Q: The target is a YciI family protein from Streptomyces, possibly a single domain of it, and the binder is a 63-residue minibinder. What does the site look like?
Target sequence: MSYYVLDYSYVDDYLERRDAYRQAHLDLIRESHRRGDLVMAGAMTEAPPRGLIVWRSDGPGPAEEFVRKDPYVANGLVDKWSIRPWHVVDL
Starting binder sequence: NEVPPENAREIRAVAEELAAFLDTEGDKALFRKMVEEIIEELAGESLEEIISEVRFLASAPGQ

Predicted starting complex, target first:
């Protein structure tokens, strides 16, 4: 089990455009969280808008599957994305 | 699989308290719709587990 950060760069008008896709996106978040893979999700909505979705999983596969299924990506609300391992301090 | 009526009332009460912190009527409406879907989907789970899922949904407002 390792941590991964999925980092979305949103288009500037994503908040105006997301309504059509938002339930499907939130359903993916809920499903991933109930499966035990997604830890937390949030957004910085001021420019430049970004989304950070934190994963704890056996490899980046769950985050990669999320990107493939996400209507925000499919419909051009996300300009670019990355998935990077995240080494977390034990507290 | 159905949530007992007293449990459904408690879940909806928690959801209304959380909805008060959402910014727009559209966000509140979507949240309430998804809470009803959670109640139906998780009807076999404990009250605590269902409320935990509702709280999780409320905590992701930027997405």
């Amino acid at each position: 089990m390792s941590y991964y950060v999925l980092d979305y760069s949103y288009v500037d008008d994503y908040l105006e455009r997301r309504d059509a896709y938002r339930q499907a996106h939130l359903d993916l978040i809920r499903e991933s969280h109930r499966r035990g893979d997604l830890v937390m999700a949030g957004a910085m909505t001021e420019a430049p808008p970004r989304g950070l979705i934190v994963w704890r999983s056996d490899g980046p596969g769950p985050a990669e599957e999320f990107v493939r299924k996400d209507p925000y990506v499919a419909n051009g609300l996300v300009d670019k994305w990355s998935i990077r391992p995240w080494h977390v301090v034990d507290l | 699989n159905e949530v007992p009526p007293e449990n459904a009332r408690e879940i909806r009460a928690v959801a209304e308290e959380l909805a008060a912190f959402l910014d727009t009527e559209g966000d509140k409406a979507l949240f309430r719709k998804m809470v009803e879907e959670i109640i139906e989907e998780l009807a076999g789970e404990s009250l605590e587990e269902i409320i935990s899922e509702v709280r999780f949904l409320a905590s992701a407002p930027g997405q």

A: The site is a helical surface rich in positive charge, with target residues Arg18, Arg22, Arg30 and Arg34 prominent, beside a strand that includes Ala41. Oily patches at target Leu26 and Ile29 lie among the charges. The binder covers it with helix 2, helix 3 and a short C-terminal tail. On helix 2, binder Asp27 and Glu41 form salt bridges with target Arg22 and Arg30, while Lys33 and Glu37 hydrogen-bond to target Gln23. On helix 3, binder Glu53 pairs with target Arg30 and Arg34, and Phe56 rests against Ile29 and His33. The tail, Gly62 and Gln63, adds hydrogen bonds.

All of this, structures and outcomes alike, is computed from predicted complexes judged at their interfaces, not measured. Whether any design really binds is unknown.

Q: The first candidate is F56R+Q63K. How does it compare with the parent, meaning the best design so far?

A: It is predicted to weaken binding greatly, so the parent stays. Phe56 of the binder lies against target Ile29 and His33. Gln63, at the tail, hydrogen-bonds to target His25, touches Ile29 and Ala41, and uses its backbone to reach Arg18 and Arg22. With both mutations the model finds no dependable placement, so the new contacts can't be read. A likely reason is charge: both mutations add a positive side chain to a surface already crowded with arginines.

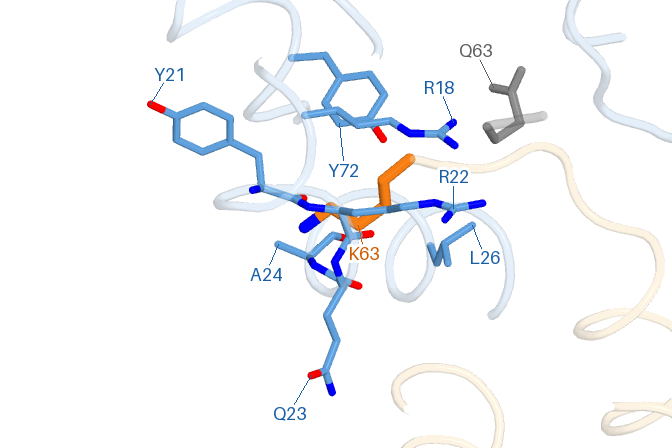
Close-up of Q63K modelled onto the parent's pose, with the old side chain in gray, the new one in orange and target residues, including Arg18, Arg22 and Leu26, in blue. Each close-up shows one of several predicted models, with close polar atoms joined by dashes; the discussion ignores those that don't recur across predictions.

Q: What about R12H+G62F, one mutation on helix 1 and one in the tail?

A: Predicted binding is stronger, and both mutations carry forward into a new parent. Residue 12 has no lasting contact with the target before or after. At 62, the backbone keeps its hydrogen bond to target Arg18 but loses the one to Tyr14, and the new Phe side chain shows no contact of its own. Gln63 also gives up its hydrogen bond to target His25. The contacts listed therefore don't explain the gain, and neither mutation can be credited alone.

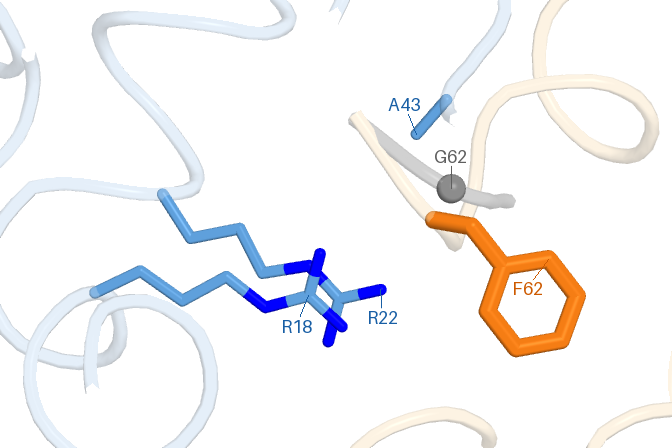
Close-up of G62F near target residues Arg18, Arg22 and Ala43.

Q: Now three changes along helix 2: I38Q+E41K+L42I?

A: This one is strongly disfavored by the calculation, and the parent is kept. In the parent, binder Ile38 lies against target Arg30, Glu41 forms a salt bridge with that same arginine, and Leu42 covers Arg34. The triple variant has no reliable pose to compare. E41K probably matters, since it swaps an attractive charge for a repulsive one beside Arg30, but the three mutations are not separated.

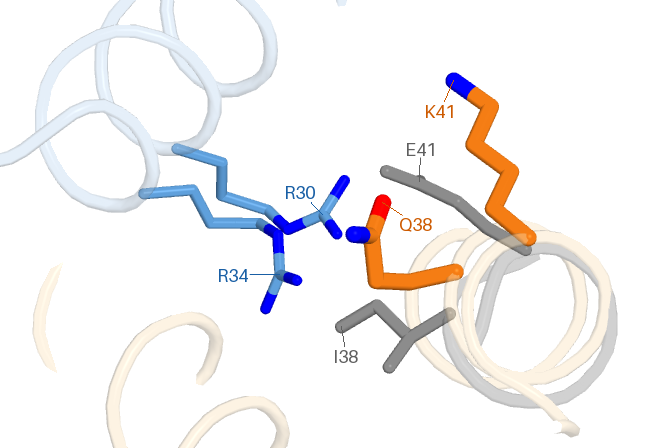
Close-up of I38Q and E41K modelled onto the parent's pose, near target Arg30 and Arg34.

Q: And M34H+E41Y, also on helix 2?

A: Predicted binding is much weaker, so nothing changes in the parent. Binder Met34 sits against target Gln23 and Leu26, and Glu41 holds its salt bridge with Arg30. The variant's placement is too uncertain to show what replaces them. Tyr has no negative charge to offer Arg30, which may be part of the loss; His at 34 is also more polar than the Met it replaces.

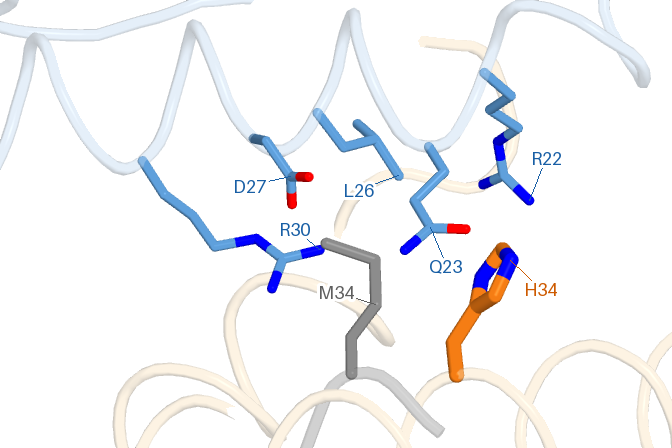
Close-up of M34H near target residues Gln23, Leu26 and Arg30.

Q: How does K33M+L42F+Q63Y fare?

A: It is much less likely to bind, by the model, and the parent stands. Binder Lys33 hydrogen-bonds to target Gln23, and Leu42 covers Arg34. In this parent, Gln63 touches target Ile29, Ala41 and Gly42, its side chain hydrogen-bonds to the backbone of Gly42, and its own backbone reaches Arg18 and Tyr72. No trustworthy pose emerges for the variant. One plausible cost is that Met cannot make the hydrogen bond Lys33 offers Gln23, though the blame can't be divided among the three.

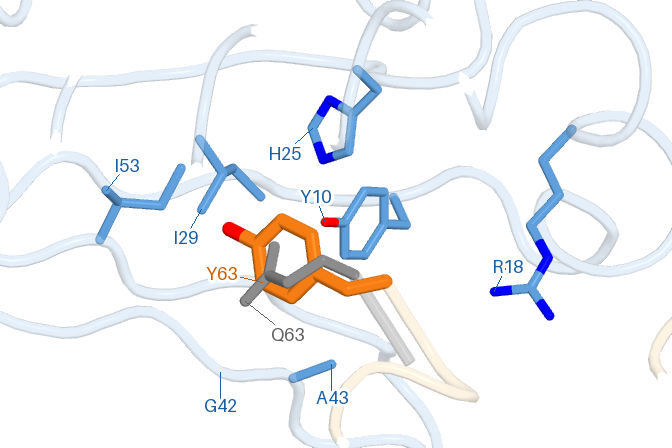
Close-up of Q63Y near target residues Arg18, Ile29 and Gly42.

Q: What happens with E53L+F62Y?

A: The pair is predicted to diminish binding by a wide margin, and the parent remains. Binder Glu53, on helix 3, both lies against target Arg30 and Arg34 and forms salt bridges with them. Phe62 contributes a backbone hydrogen bond to Arg18. The model can't place the variant with confidence. Leu carries no charge, so the likely explanation is the loss of Glu53's pairing with two arginines. The part played by F62Y remains unknown.

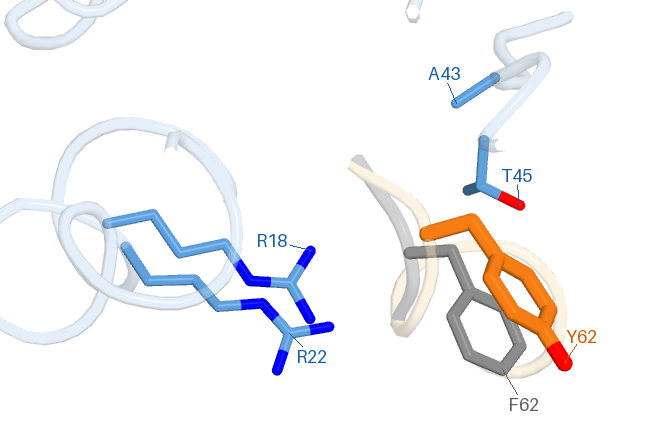
Close-up of F62Y near target residues Arg18, Arg22 and Ala43.

Q: Next, E37L+L42F+A60H?

A: The calculation disfavors it heavily, leaving the parent as it was. Binder Glu37 hydrogen-bonds to target Gln23, although it also sits near the like-charged target Asp27. Leu42 covers Arg34, and the small Ala60 only grazes Leu26. The variant yields no pose firm enough to interpret. Leu removes an awkward negative charge at 37 but also the hydrogen bond to Gln23, and that second effect may weigh more.

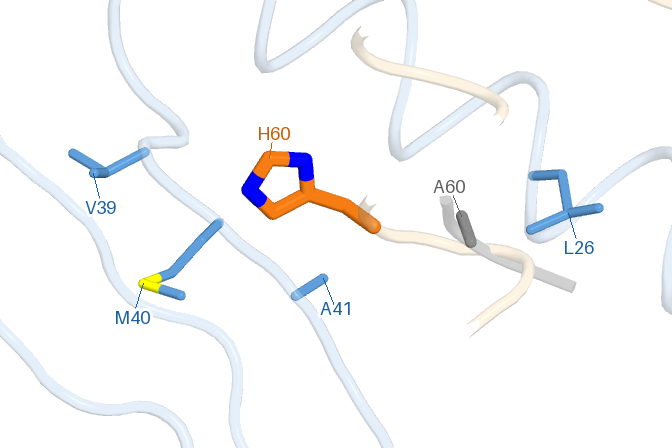
Close-up of A60H near target residues Leu26, Met40 and Ala41.

Q: Does E37Y+Q63N do any better or worse?

A: Predicted binding is far weaker, and the parent is retained. Here the contacts can be read. Tyr37 has only a slight contact with target Asp27, and the hydrogen bond to Gln23 is gone. Asn63 keeps its backbone bonds to target Arg18 and Tyr72 and adds one to Arg22. Its side chain now hydrogen-bonds to the backbone of Ala41 instead of Gly42, and it no longer touches Ile29. Binder Phe56 also loses its contact with Arg30. Asn is shorter than Gln, which may explain the reduced reach at 63.

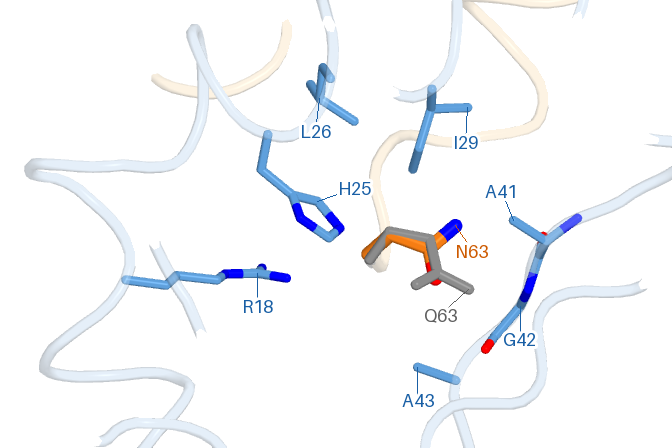
Close-up of Q63N near target residues Ile29, Ala41 and Gly42.

Q: What of M34Q+F62K?

A: It is predicted to weaken binding severely, so the parent holds. Met34 of the binder rests on target Gln23 and Leu26, and Phe62 offers its backbone to Arg18. The new arrangement is too uncertain to describe. Gln is a poorer partner than Met for the oily Leu26, and Lys brings positive charge near Arg18; either could contribute.

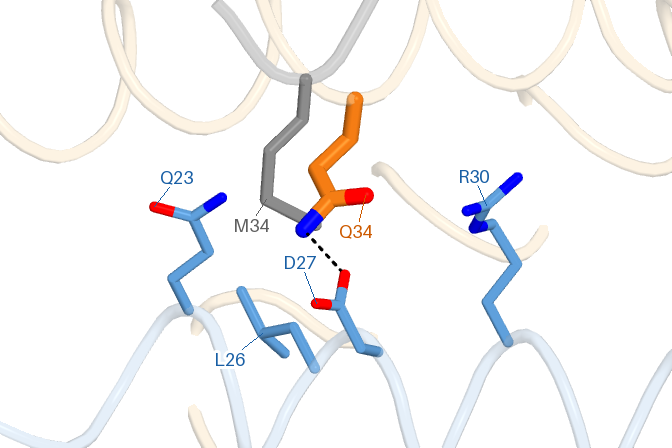
Close-up of M34Q near target residues Gln23, Leu26 and Arg30.

Q: And E41D+P61M, one on helix 2 and one on helix 3?

A: This candidate is favored by the calculation, and both mutations join the parent. Asp41 loses the salt bridge with target Arg30 and has no lasting contact in its place. Met61 keeps a backbone hydrogen bond to Arg22, drops the one to Arg18, and lies against Leu26. Nearby, binder Phe56 gains Leu38, while Gln63 regains its hydrogen bond to His25 and touches Ile53. Met's oily side chain suits Leu26, a plausible source of the gain, but the two mutations were not tested apart.

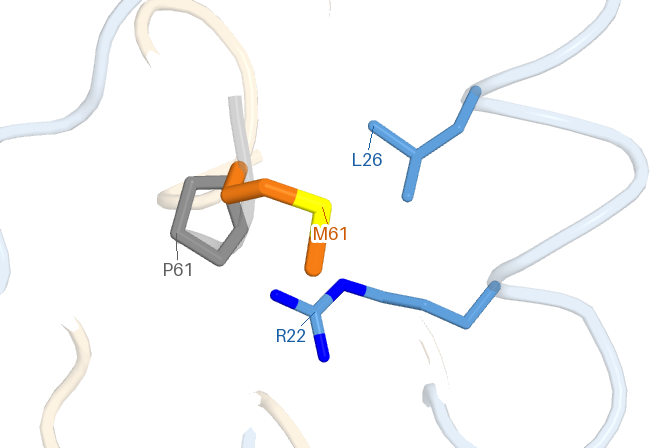
Close-up of P61M near target residues Arg22 and Leu26.

Q: Then E2V+F21H+F62G, which returns position 62 to its original residue?

A: Predicted binding is stronger again, and all three mutations are carried forward. Residues 2 and 21 have no lasting contact with the target in either version. Gly62 keeps the backbone hydrogen bond to target Arg18 that Phe62 made, and Gln63 gains a backbone bond to Arg22. That added bond may help, but the contacts don't show which mutation is responsible.

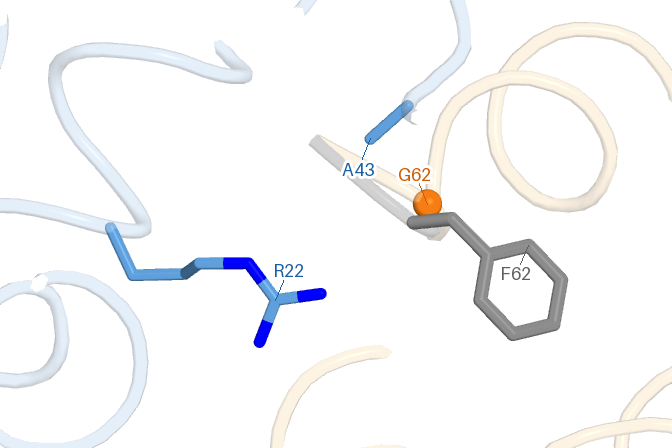
Close-up of F62G near target residues Arg22 and Ala43.

Q: How about I38E+E53D?

A: The model predicts weaker binding, and the parent stays. Glu38 still lies against target Arg30 and adds a salt bridge with it. Asp53 keeps its contact and salt bridge with Arg34 but loses both with Arg30. Elsewhere, binder Glu45 picks up a salt bridge with Arg34. So new charge pairs don't guarantee a gain. Asp is shorter than Glu, which may be why it holds one arginine instead of two.

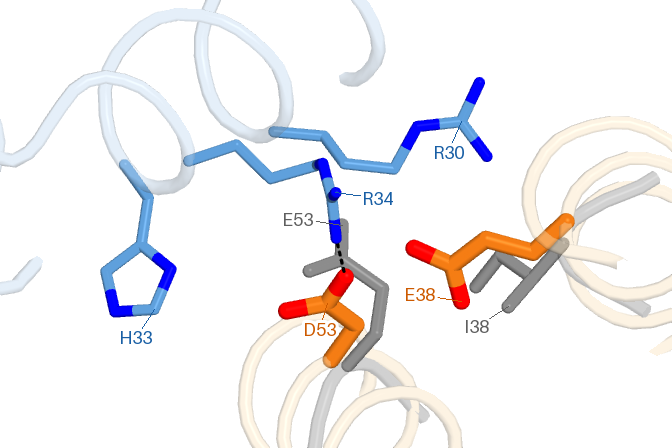
Close-up of I38E and E53D near target residues Arg30, His33 and Arg34.

Q: What does D27P+Q63M do?

A: It is far less likely to bind, by the model, and the parent is unchanged. Binder Asp27 forms a salt bridge with target Arg22. Gln63 is by now richly connected: its side chain hydrogen-bonds to Tyr10, His25 and the backbone of Gly42, its own backbone reaches Arg18, Arg22 and Tyr72, and it touches Ile29, Ala41, Gly42 and Ile53. The variant gives no settled pose. Neither Pro nor Met can replace the polar side-chain interactions of the residues removed, a likely cost at both positions.

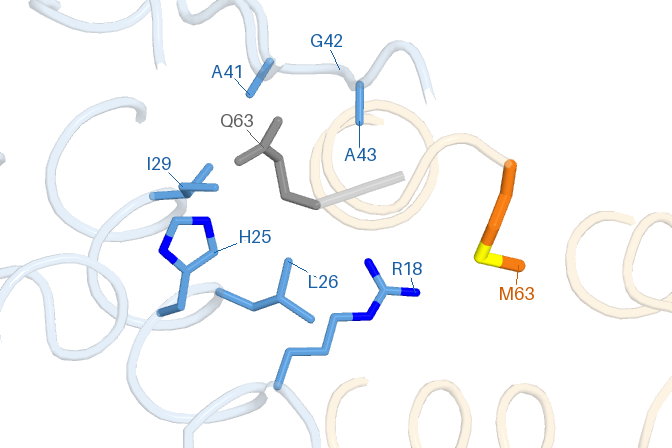
Close-up of Q63M modelled onto the parent's pose, near target residues His25, Ile29 and Gly42.

Q: And I38E+F56H?

A: Predicted binding is weaker, so the parent is kept. Glu38 forms salt bridges with target Arg30 and Arg34, but binder Glu53 loses its own salt bridges with both. His56 touches only His33, where Phe56 also met Ile29 and Leu38. Met34 and Glu37 gain contacts with Arg30, which don't make up the difference. His is smaller and more polar than Phe, a reasonable explanation for the lost oily contacts.

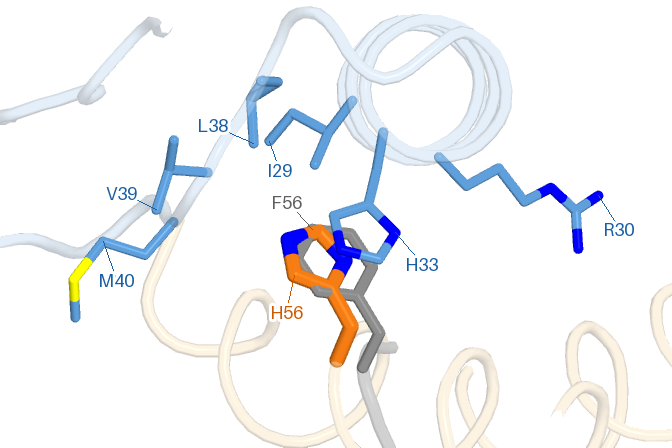
Close-up of F56H near target residues Ile29, His33 and Leu38.

Q: What about two tryptophans, M34W+Q63W?

A: They are predicted to diminish binding drastically, and the parent survives intact. Met34 lies against target Gln23 and Leu26, and Gln63 has the wide set of tail contacts just described. No pose is firm enough to show where the tryptophans go. Trp is much bulkier than either original residue and can't reproduce all of Gln's hydrogen bonding, so poor fit is a fair guess.

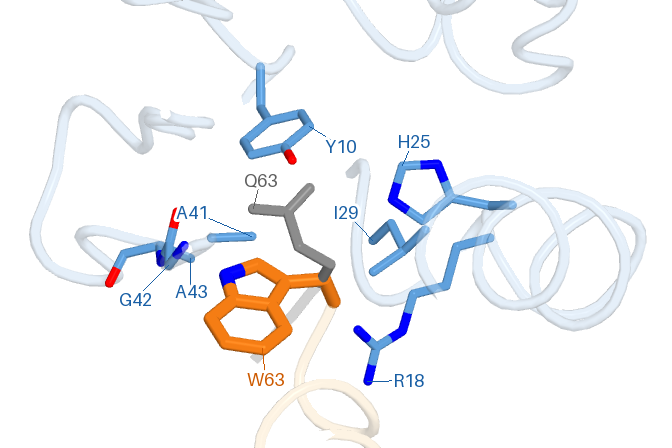
Close-up of Q63W near target residues His25, Ile29 and Gly42.

Q: Next, L42Q+F56Y+A60V?

A: The calculation disfavors this strongly, and the parent remains. Several contacts actually grow: Gln42 hydrogen-bonds to target Arg30 and Arg34, Val60 rests on Leu26 and Ile29, Leu57 touches Leu26, and Glu45 pairs with Arg34. Tyr56 keeps Ile29 and His33 and adds Arg30, but loses Leu38. Meanwhile, Gly62 and Gln63 lose their backbone bonds to Arg18, and Gln63 loses Tyr10. The larger residue at 60 may disturb the neighboring tail, though the mutations aren't isolated.

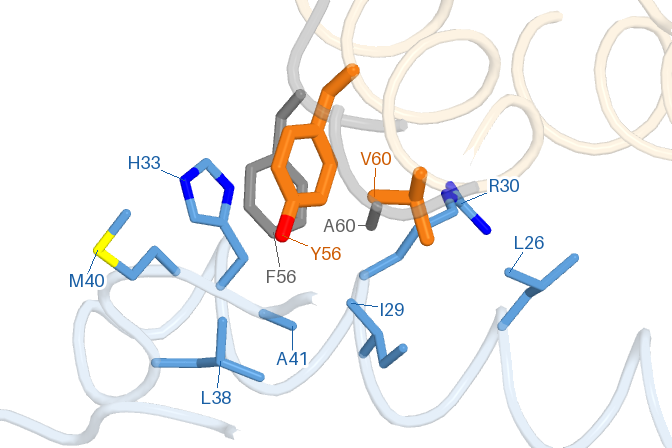
Close-up of F56Y and A60V near target residues Leu26, Ile29 and His33.

Q: And L42I+A60R?

A: Predicted binding is much weaker, and the parent is not replaced. Ile42 still covers target Arg34. Arg60 lies against Ile29 and Ala41 and hydrogen-bonds to the backbone of Ala41, while Leu57 gains Leu26. Against that, Phe56 loses Leu38, Gly62 loses its backbone bond to Arg18, and Gln63 loses Tyr10. Arg is far larger than Ala, so crowding beside the tail is again a possible reason.

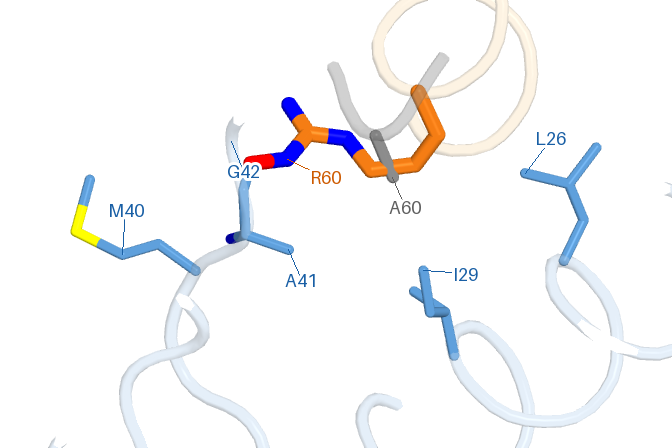
Close-up of A60R near target residues Ile29, Ala41 and Gly42.

Q: Which design is the overall best, and how does it differ from the start?

A: It is the parent formed by E2V+F21H+F62G, which also carries R12H, E41D and P61M. Position 62 is Gly, as at the start. Its predicted binding is far stronger than the starting design's, and the model is confident in its interface.
Final binder sequence: NVVPPENAREIHAVAEELAAHLDTEGDKALFRKMVEEIIEDLAGESLEEIISEVRFLASAMGQ

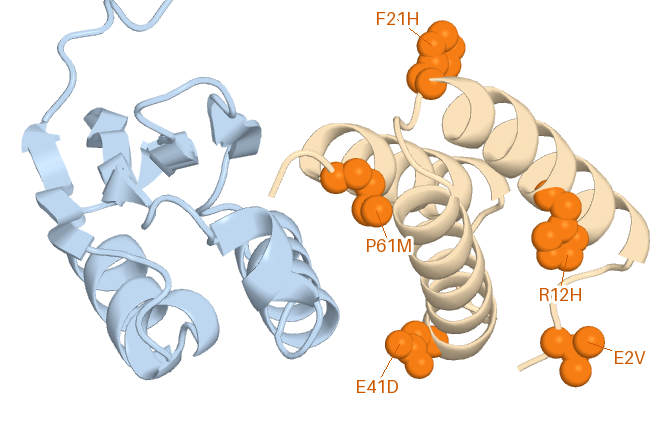
The whole final complex, with the target in pale blue, the binder in pale orange and the side chains that differ from the start as orange spheres.

Q: What, then, does this target want from a binder?

A: The predictions favor acidic side chains facing the arginines. Glu53 is the clearest case: it spans target Arg30 and Arg34, and candidates with Leu or Asp there do worse, though always alongside another mutation. Asp27 pairs with Arg22. At 41, Asp appears in a favored candidate despite losing its salt bridge, while Lys and Tyr appear in poor ones, so the contact itself seems dispensable. Adding acid at 38 doesn't pay in either candidate that tries it.

Between the charges, the predictions favor oily residues of the right size: Met34 and Met61 at Leu26, Phe56 at Ile29, His33 and Leu38, and Leu42 over Arg34. Lys33 and Glu37 suit Gln23 through hydrogen bonds. Ala60 is best left small, since His, Val and Arg all appear in poor candidates.

The tail wants Gln63, whose side chain and backbone both hydrogen-bond; Lys, Tyr, Asn, Met and Trp all accompany large predicted losses. Gly62 works through its backbone. Phe there also appears in a favored candidate, so its side chain's role is unsettled.

What to avoid is extra positive charge near the arginines, bulk beside the tail, and trading Gln63 for a single stronger-looking contact. Because mutations are tested in groups, these are leanings, not proofs for any one position.